The starting design was an 89-residue helical minibinder that lay with its second helix along the target, an HNH nuclease domain-containing protein from the Terrabacteria group. All structures and binding outcomes described here were computed, and none was measured.

Target sequence: MTRPKGIRNKKGESWLPYDEKYLISNFGRWYSLKHRKIIKQFKNNSGYYRANLSYQGKTINVFTHIKVVELFGDKNGNRIPAGAVSLREHGLSIDHVSRKKRDNAIFNLELVTHQENCARKFLMKTA

Starting binder sequence: DDDDDEYARELMEEFEKILKSKDAGNPKTQAKLAEIFLQLFTFVAESRGERNYKYIRIMIRLYREFRETGDIKYLEKAFRILKKIFRNQ

Folding the sequences together gives this model.
Amino acid sequence: MTRPKGIRNKKGESWLPYDEKYLISNFGRWYSLKHRKIIKQFKNNSGYYRANLSYQGKTINVFTHIKVVELFGDKNGNRIPAGAVSLREHGLSIDHVSRKKRDNAIFNLELVTHQENCARKFLMKTA
Amino acid sequence: DDDDDEYARELMEEFEKILKSKDAGNPKTQAKLAEIFLQLFTFVAESRGERNYKYIRIMIRLYREFRETGDIKYLEKAFRILKKIFRNQ
């Protein structure tokens, strides 16, 4: 029996428990244990995917790429420290290597210094 | 259902056998353990999670410690909790 039940994994996709209510995959998919289905995600104004999760009777909004790197790591195996409140406080950013902000598979994510991320954006403008 | 419970018991037996083997520290073996653990976790969380949510939270914390440290003792502790949840009707 494949878990999550009734959901076909993408090639190379694996899942981890996020909490008692949700699973998350290394491709940035969310699964609701209560509703037994994939959660719909939304783009913010900058084009990043976010998910609305139920937590202690409240709806919280999370950035999927951040949670993927936090739980699985980036393409190089580097992870965000547990309990990190802000990547900025640690001088870090997450780069979508392909420039596809909706592609939250770990193979497309790289944890970089804020300085490196800015340098990459500058080079894109000057190309 | 009874087929899901029987399958879960088979997975628990396989998991325990691998966990107690001399190869438990091997990365390929740990990948297999992770696959089986997810299936067992999802089964108990979906079927028994509401009445066992505190145990499920502890099991998740232990599993994360295992992933972070590579220390198989955390996985052993997580599995003991999983067995307790499975036996609780």
């Amino acid at each position: 029996m494949t878990r999550p039940k009734g959901i076909r994994n993408k090639k190379g996709e694996s899942w981890l428990p996020y909490d008692e209510k949700y699973l998350i995959s290394n491709f940035g998919r969310w699964y609701s244990l209560k509703h037994r289905k994939i959660i719909k995600q939304f783009k913010n104004n900058s084009g990043y995917y976010r998910a609305n999760l139920s937590y202690q009777g409240k709806t919280i909004n999370v950035f999927t790429h951040i949670k993927v790197v936090e739980l699985f790591g980036d393409k190089n195996g580097n992870r965000i420290p547990a309990g990190a409140v802000s990547l900025r406080e640690h001088g870090l950013s997450i780069d979508h290597v392909s420039r596809k902000k909706r592609d939250n598979a770990i193979f497309n994510l790289e944890l970089v210094t804020h300085q490196e991320n800015c340098a990459r954006k500058f080079l894109m403008k000057t190309a | 259902d009874d087929d899901d419970d029987e399958y879960a018991r088979e997975l628990m037996e396989e998991f325990e056998k691998i966990l107690k083997s001399k190869d438990a520290g091997n990365p390929k073996t740990q990948a297999k353990l992770a696959e089986i653990f997810l299936q067992l976790f999802t089964f108990v969380a979906e079927s028994r999670g509401e009445r066992n949510y505190k145990y499920i939270r502890i099991m998740i914390r232990l599993y994360r410690e295992f992933r972070e440290t590579g220390d198989i003792k955390y996985l052993e502790k997580a599995f003991r909790i999983l067995k307790k949840i499975f036996r609780n009707q």

In the middle of the interface, binder L38, F41, A45 and I60 covered a largely nonpolar patch that included target W15, P17, L23 and L33. Polar contacts surrounded it. Binder E46 met target Y31 and R36, binder R57 paired with target E20, and binder R64 and R67 hydrogen-bonded to the target backbone. Farther out, binder D4, on the first helix, and E68 formed salt bridges with target K5 and R79, respectively.

Each step introduced binder mutations into the current lead, the best design up to that point.

## Step 1: E46H/E76Q

Binder E46 hydrogen-bonded to target Y31, lay against L33 and R36, and made a backbone hydrogen bond to R36. Binder E76, on the third helix, had no stable contact. According to the structural model, E46H/E76Q greatly decreased binding, and the starting design remained the current lead.

H46 still touched and hydrogen-bonded to target R36 but gave up Y31 and L33, while binder A45 also left target L33. Since Q76 stayed out of the interface, position 46 was the likelier cause.

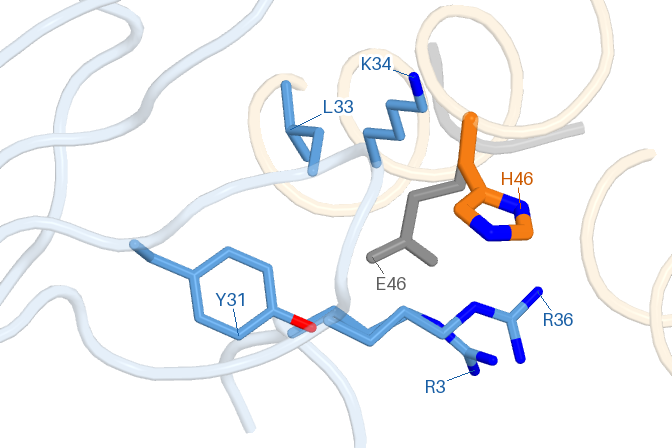
E46H beside target Y31, L33 and R36, with the old side chain gray, the new one orange and target residues blue. Throughout, dashed lines are the polar contacts of just the one model drawn; the text follows the consensus of the predictions, so the two can differ.

## Step 2: D4E/E46V

This step lengthened the acid paired with target K5 and put valine at the contact with target Y31 and R36. Against the current lead, the variant lost heavily on predicted affinity. No reliable bound arrangement emerged. Valine cannot make a side-chain hydrogen bond, which probably mattered more than exchanging one acid for another.

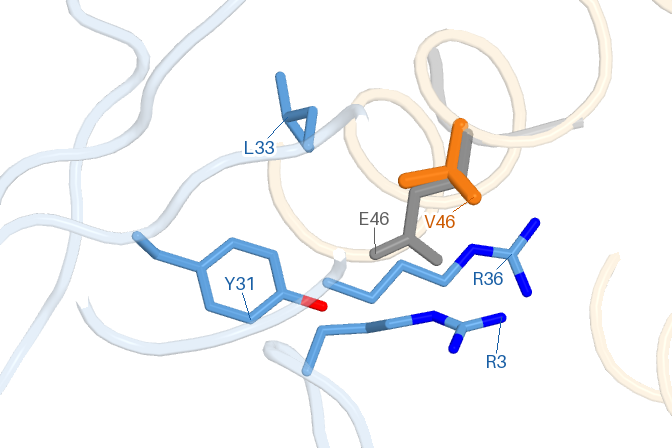
E46V overlaid on the earlier pose, near target Y31, L33 and R36.

## Step 3: Q39F/E46H

Binder Q39 rested against target R3, and binder E46 bonded to target Y31. Following Q39F/E46H, computed affinity fell sharply relative to the current lead. The binder's placement became uncertain, so there was no sign that an aromatic ring near target R3 could compensate for replacing the glutamate.

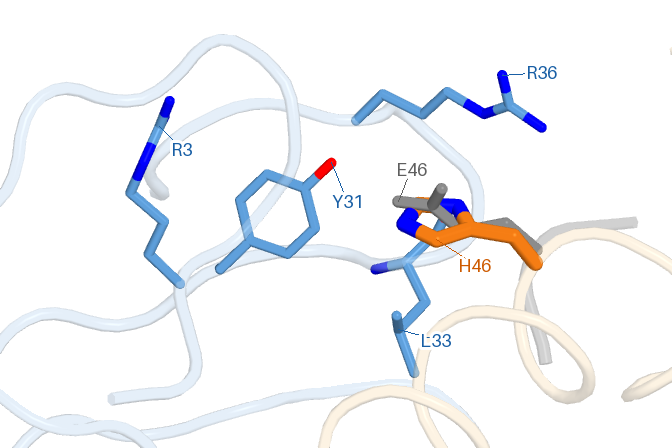
E46H with target R3, Y31, L33 and R36.

## Step 4: L38F/F41M/R67Q/E68H

Binder L38 and F41 covered target W15, P17 and L23, while binder R67 and E68 reached target L16, L71 and R79. The variant's modelled engagement with the target faded markedly, and its contacts could not be assigned. Reshaping the nonpolar center while changing the charged edge may have disturbed both regions.

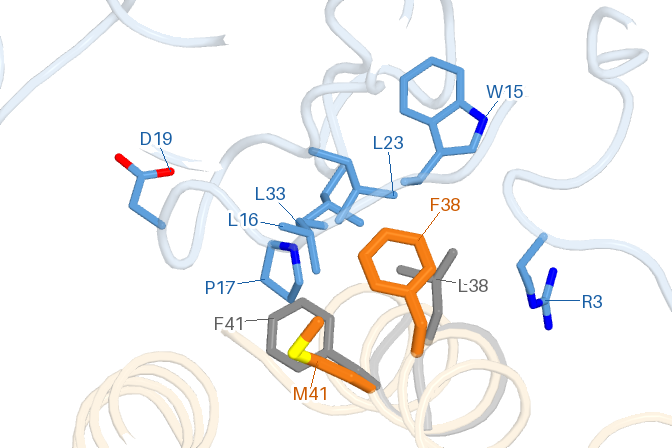
L38F/F41M superimposed on the earlier pose, by target W15, P17 and L23.

## Step 5: Y7E/L38I/I56L/R64L

Binder Y7 had no regular partner, L38 touched target W15 and L23, I56 met target E20, and R64 bonded to the backbone of target Y18. After these mutations, the binder was predicted to bind far more loosely.

E7 reached target M1 and I38 moved to target P17, but L56 only grazed target E20 and L64 made no lasting contact. Leucine's side chain cannot donate a hydrogen bond, so losing the link to target Y18 plausibly contributed.

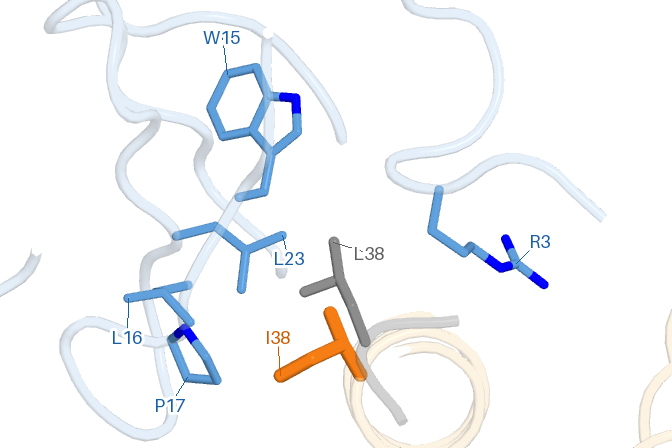
L38I among target W15, L16, P17 and L23.

## Step 6: L38M/F41M/R57Y/R64W

Methionines replaced the residues over target W15, P17 and L23, and aromatics replaced the arginines bonded to target E20 and Y18. The prediction was for much weaker binding, with no dependable pose. The rings probably could not reproduce the arginines' polar contacts, though the flexible methionines may also have fitted poorly.

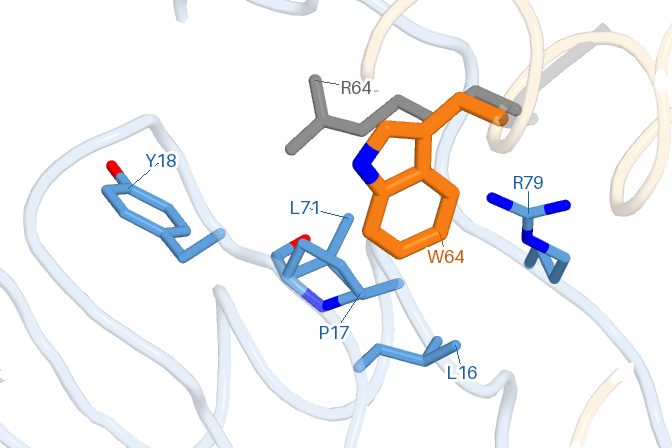
R64W placed on the earlier pose, near target P17, Y18 and L71.

## Step 7: D4N/Y7F/E46R/R67K

Binder D4 paired with target K5, E46 met target Y31 and R36, and R67 bonded to the backbone of target L71; binder Y7 was unengaged. The structural model indicated a large decrease in binding and left the binder's position unresolved. Removing acids and adding an arginine may have suited the basic surface around target K5 and R36 poorly.

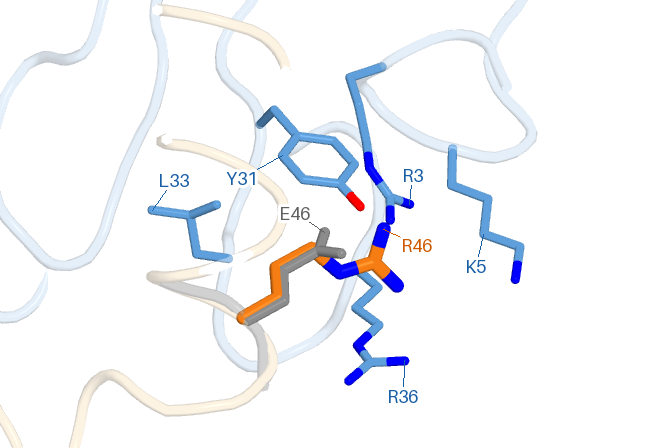
E46R overlaid on the earlier pose, with target R3, K5, Y31 and R36.

## Step 8: D4T/Y7F/E46K/E68L

Alongside Y7F, this step replaced the acids facing target K5, Y31 and R79. The variant lost to the current lead on predicted affinity, though less severely than the preceding ones.

The binder shifted. T4 let go of target K5, K46 sat near the like charge of target R36, and L68 touched target R79 without a salt bridge. New packing, including binder T42 on target L33 and binder Y63 on target P17, may have cushioned the loss.

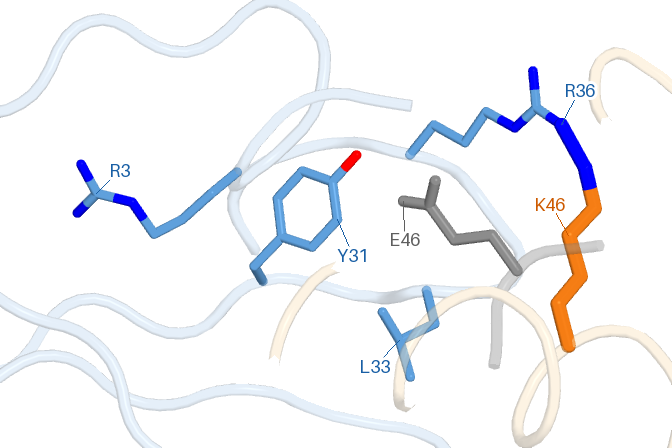
E46K beside target Y31, L33 and R36.

## Step 9: F41E/E46W/Y63D/E68Q

Binder F41 covered target P17 and L23, E46 bonded to target Y31, Y63 brushed target L16, and E68 paired with target R79. With the current lead as reference, computed affinity decreased steeply, and no clear binding mode remained. Burying a carboxylate against nonpolar residues is costly, which made F41E a suspect alongside the bulky E46W.

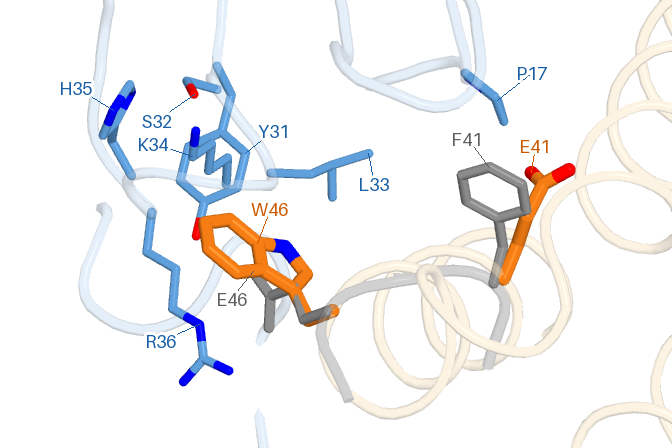
F41E/E46W set on the earlier pose, near target P17, Y31, L33 and R36.

## Step 10: L38E/I60L/Y63F/R67M

Binder L38 lay on target W15 and L23, and binder I60 on target P17 and D19. Binder Y63 and R67 bordered target L16. Predicted engagement dropped substantially, leaving no trustworthy pose. A charge on the nonpolar patch was a plausible cause, as was methionine's inability to replace the arginine's bond to target L71.

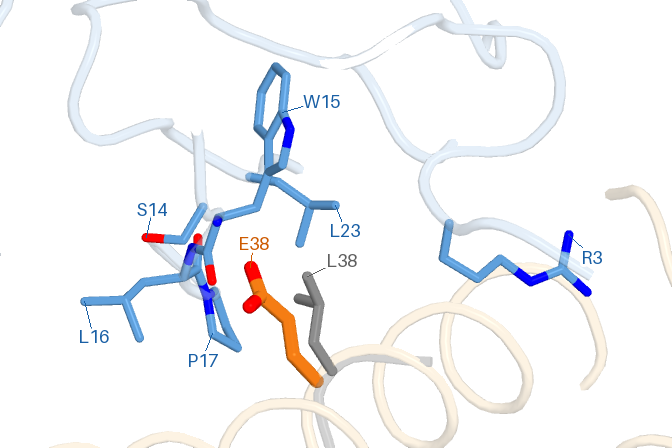
L38E superimposed on the earlier pose, by target W15, P17 and L23.

## Step 11: E46H/R67L

These binder positions sat far apart on the second helix, hydrogen-bonded to target Y31 and the backbone of target L71, respectively. After E46H/R67L, the binder was expected to bind much more loosely. It could not be placed reliably, perhaps because it had lost polar anchors on both sides of the nonpolar center.

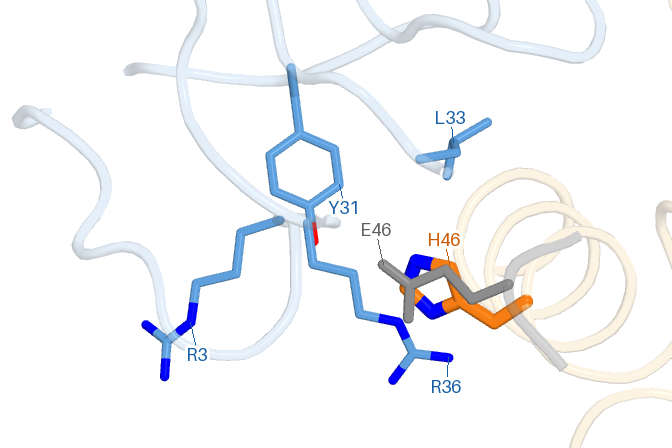
E46H near target R3, Y31, L33 and R36.

## Step 12: I60N/R67F

Binder I60 contacted target P17 and D19, while binder R67 lay along target L16 and bonded to L71, close to the like-charged target R79. On this prediction, I60N/R67F made binding far weaker, and the geometry was uncertain. Any relief of charge repulsion was apparently outweighed by a polar residue at position 60, the missing hydrogen-bond donor at 67, or both.

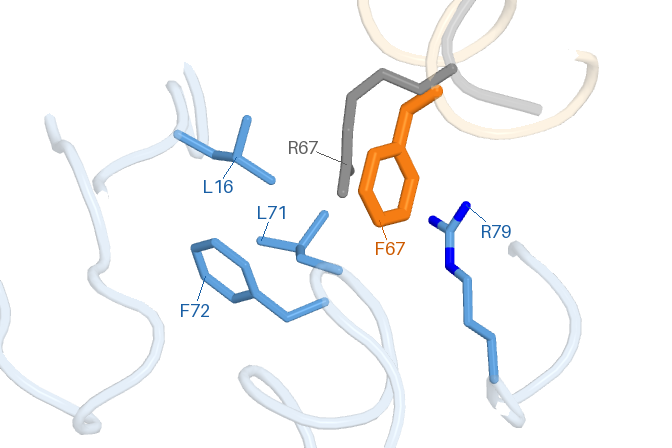
R67F overlaid on the earlier pose, with target L16, L71, F72 and R79.

## Step 13: L38V/Y63L

Binder L38 sat against target W15 and L23, whereas binder Y63 only skimmed target L16. According to the structural model, L38V/Y63L increased binding, and the variant became the current lead.

V38 kept target W15 but released L23, which binder T42 now touched, and L63 settled against target P17. The smaller aliphatic side chains may have let the helix seat more snugly on the nonpolar patch. Neither mutation was tested alone, so the credit belonged to the pair.

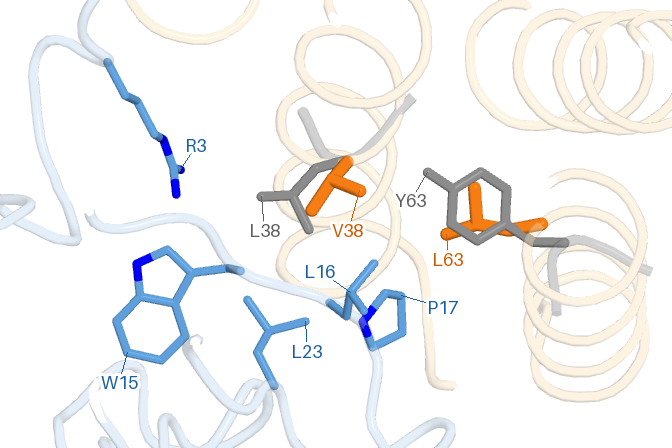
L38V/Y63L among target W15, L16, P17 and L23.

## Step 14: Y7H/E50A/R57L/L63M

In the new lead, binder Y7 touched target M1, R57 met target E20, and L63 lay on target P17; binder E50 had no consistent partner. Against that lead, the variant lost by a wide margin on predicted affinity. Without a credible pose the cause stayed open, although removing a positive charge beside target E20 and altering the fit at target P17 were both candidates.

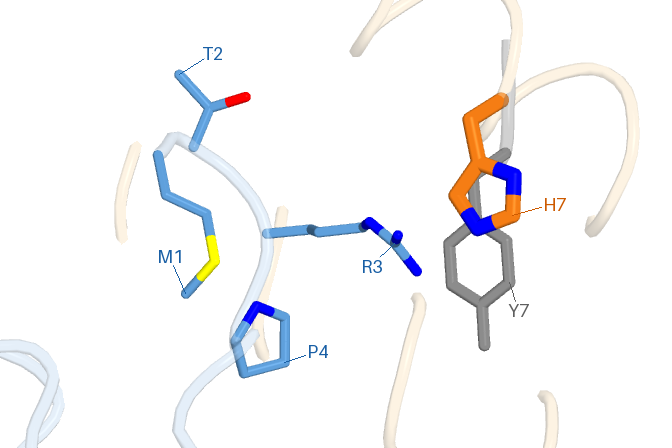
Y7H beside target M1, T2, R3 and P4.

## Step 15: Y7F/E14K/R64W/E68Q

Binder Y7 contacted target M1, R64 bonded to the backbone of target Y18, and E68 lightly touched target R79; binder E14 was unengaged. Computed affinity decreased greatly relative to the current lead.

F7 and K14 made no stable contact, W64 merely brushed target P17 and Y18, and Q68 grazed target A82. As in step 5, the bond to target Y18 disappeared, suggesting that nonpolar bulk was a poor substitute for arginine here.

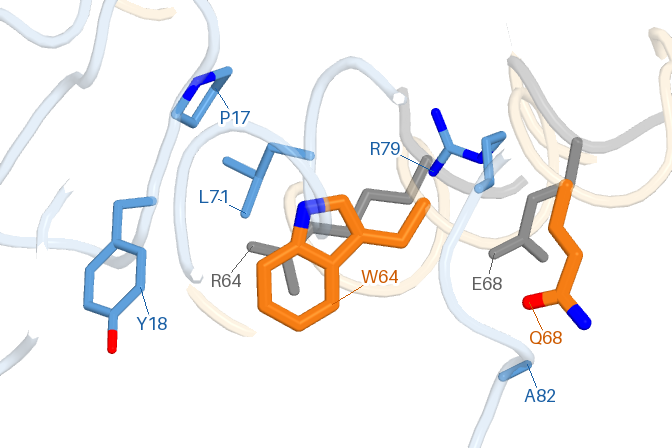
R64W/E68Q with target P17, Y18, R79 and A82.

## Step 16: F41Y/E46M

Binder F41 covered target P17 and L23. In this lead, binder E46 had a salt bridge to target R3 as well as its original contacts. The variant's modelled engagement fell away sharply, with no well-defined pose. Methionine has glutamate's reach without its carboxylate, a likely handicap here, and the tyrosine hydroxyl may have been awkward to bury.

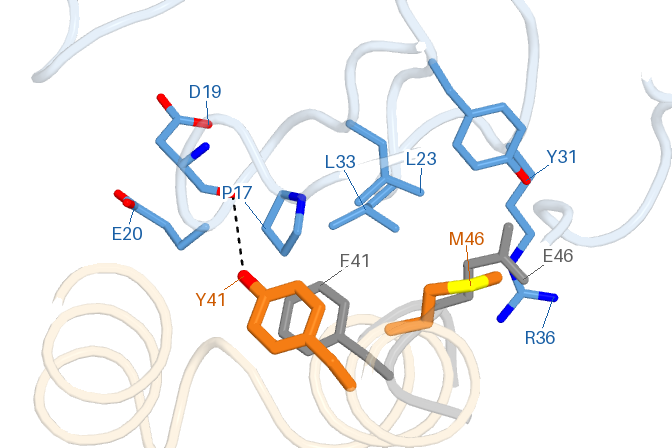
F41Y/E46M placed on the earlier pose, near target P17, L23, Y31 and R36.

## Step 17: E14Y/Q39M/Y53W/I56K

Binder Y53 and I56 both rested on target E20, while binder Q39 just reached target M1 and binder E14 had no steady partner. After these mutations, the binder was predicted to bind more loosely.

M39 packed against target M1 and T2, W53 and K56 stayed on target E20, and binder V38 gained target P17. These retained and added contacts did not explain the loss.

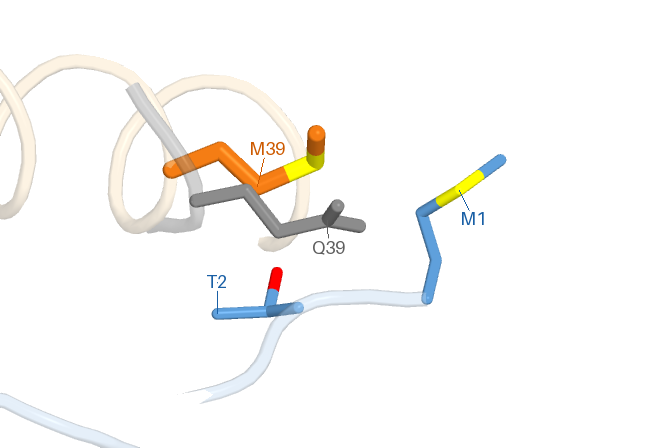
Q39M beside target M1 and T2.

## Step 18: E46I/R67V

Binder E46 bonded to target R3, Y31 and R36, and binder R67 to the backbone of target L71. The calculation made binding much weaker with E46I/R67V and gave no convincing placement. As in step 11, the likely cost was the loss of long, polar side chains on either side of the central patch.

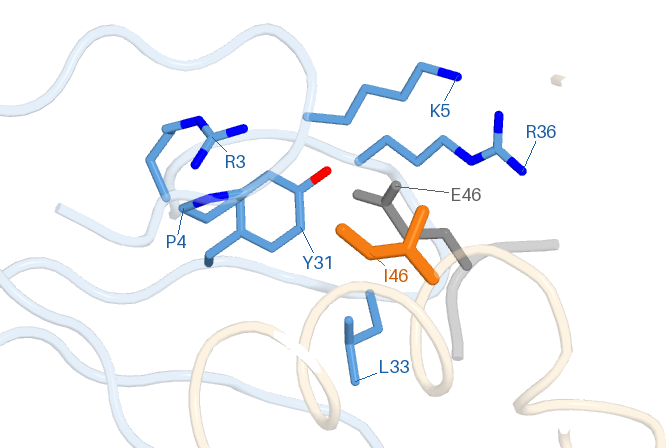
E46I overlaid on the earlier pose, with target R3, Y31, L33 and R36.

## Step 19: D3E/T42I/Y53A/I60V

Binder T42 touched target L23, Y53 lay on target E20, and I60 met target P17 and D19; binder D3 had no lasting contact. According to the structural model, these mutations increased binding, and the variant became the current lead.

I42 kept target L23, V60 kept target D19, A53 hardly reached target E20, and E3 remained free. Binder E35 gained packing and a hydrogen bond to the backbone of target M1 as binder Y7 left that residue. Binder V38 traded target W15 for T2, and binder F41 released target L23. Isoleucine plausibly suited that leucine better than threonine had, but no mutation's contribution was isolated.

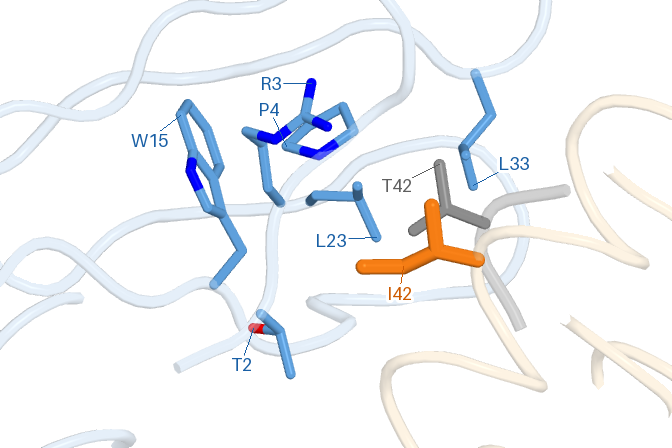
T42I among target W15, L23 and L33.

## The final design

The best design came from step 19. It carried L38V/Y63L and D3E/T42I/Y53A/I60V, had a confidently modelled interface, and was predicted to bind far better than the start.

Final binder sequence: DDEDDEYARELMEEFEKILKSKDAGNPKTQAKLAEIFVQLFIFVAESRGERNAKYIRIMVRLLREFRETGDIKYLEKAFRILKKIFRNQ

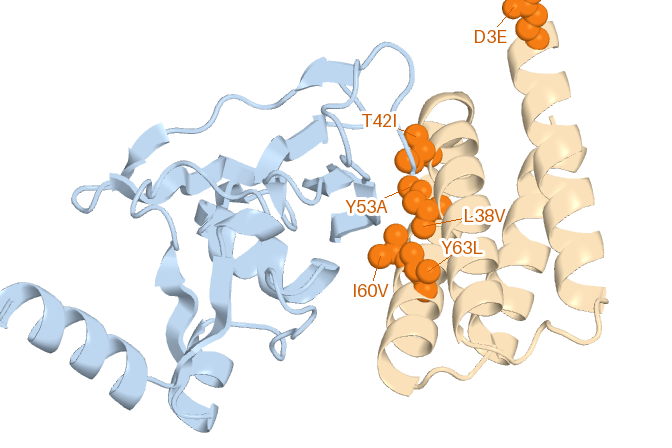
The whole final complex, with the target pale blue, the binder pale orange and side chains that differ from the start as orange spheres.

The predictions favored a helix presenting compact nonpolar side chains to the patch around target L16, P17, L23 and L33. Binder V38, I42, A45 and L63 supplied these around the aromatic F41, with binder V60 alongside on target D19. Variants with charged or polar replacements at binder 38, 41, 60 or 63 fared badly, as did several with conservative swaps there, always in combination with other mutations.

Around that center, the predictions favored keeping the polar anchors. The strongest case was glutamate at binder 46, facing target Y31 and its basic neighbors, since every variant that replaced it lost ground, although it was never changed alone. Replacing binder R57, opposite target E20, or binder R64 and R67, which reached the backbone of target Y18 and L71, also always accompanied a loss. Binder D4, E35 and Q39 added polar contacts to the target's N-terminal stretch. On this evidence, the nonpolar face was the place to refine, while burying charge in it or exchanging the hydrogen-bonding anchors for hydrophobic bulk were the changes to avoid.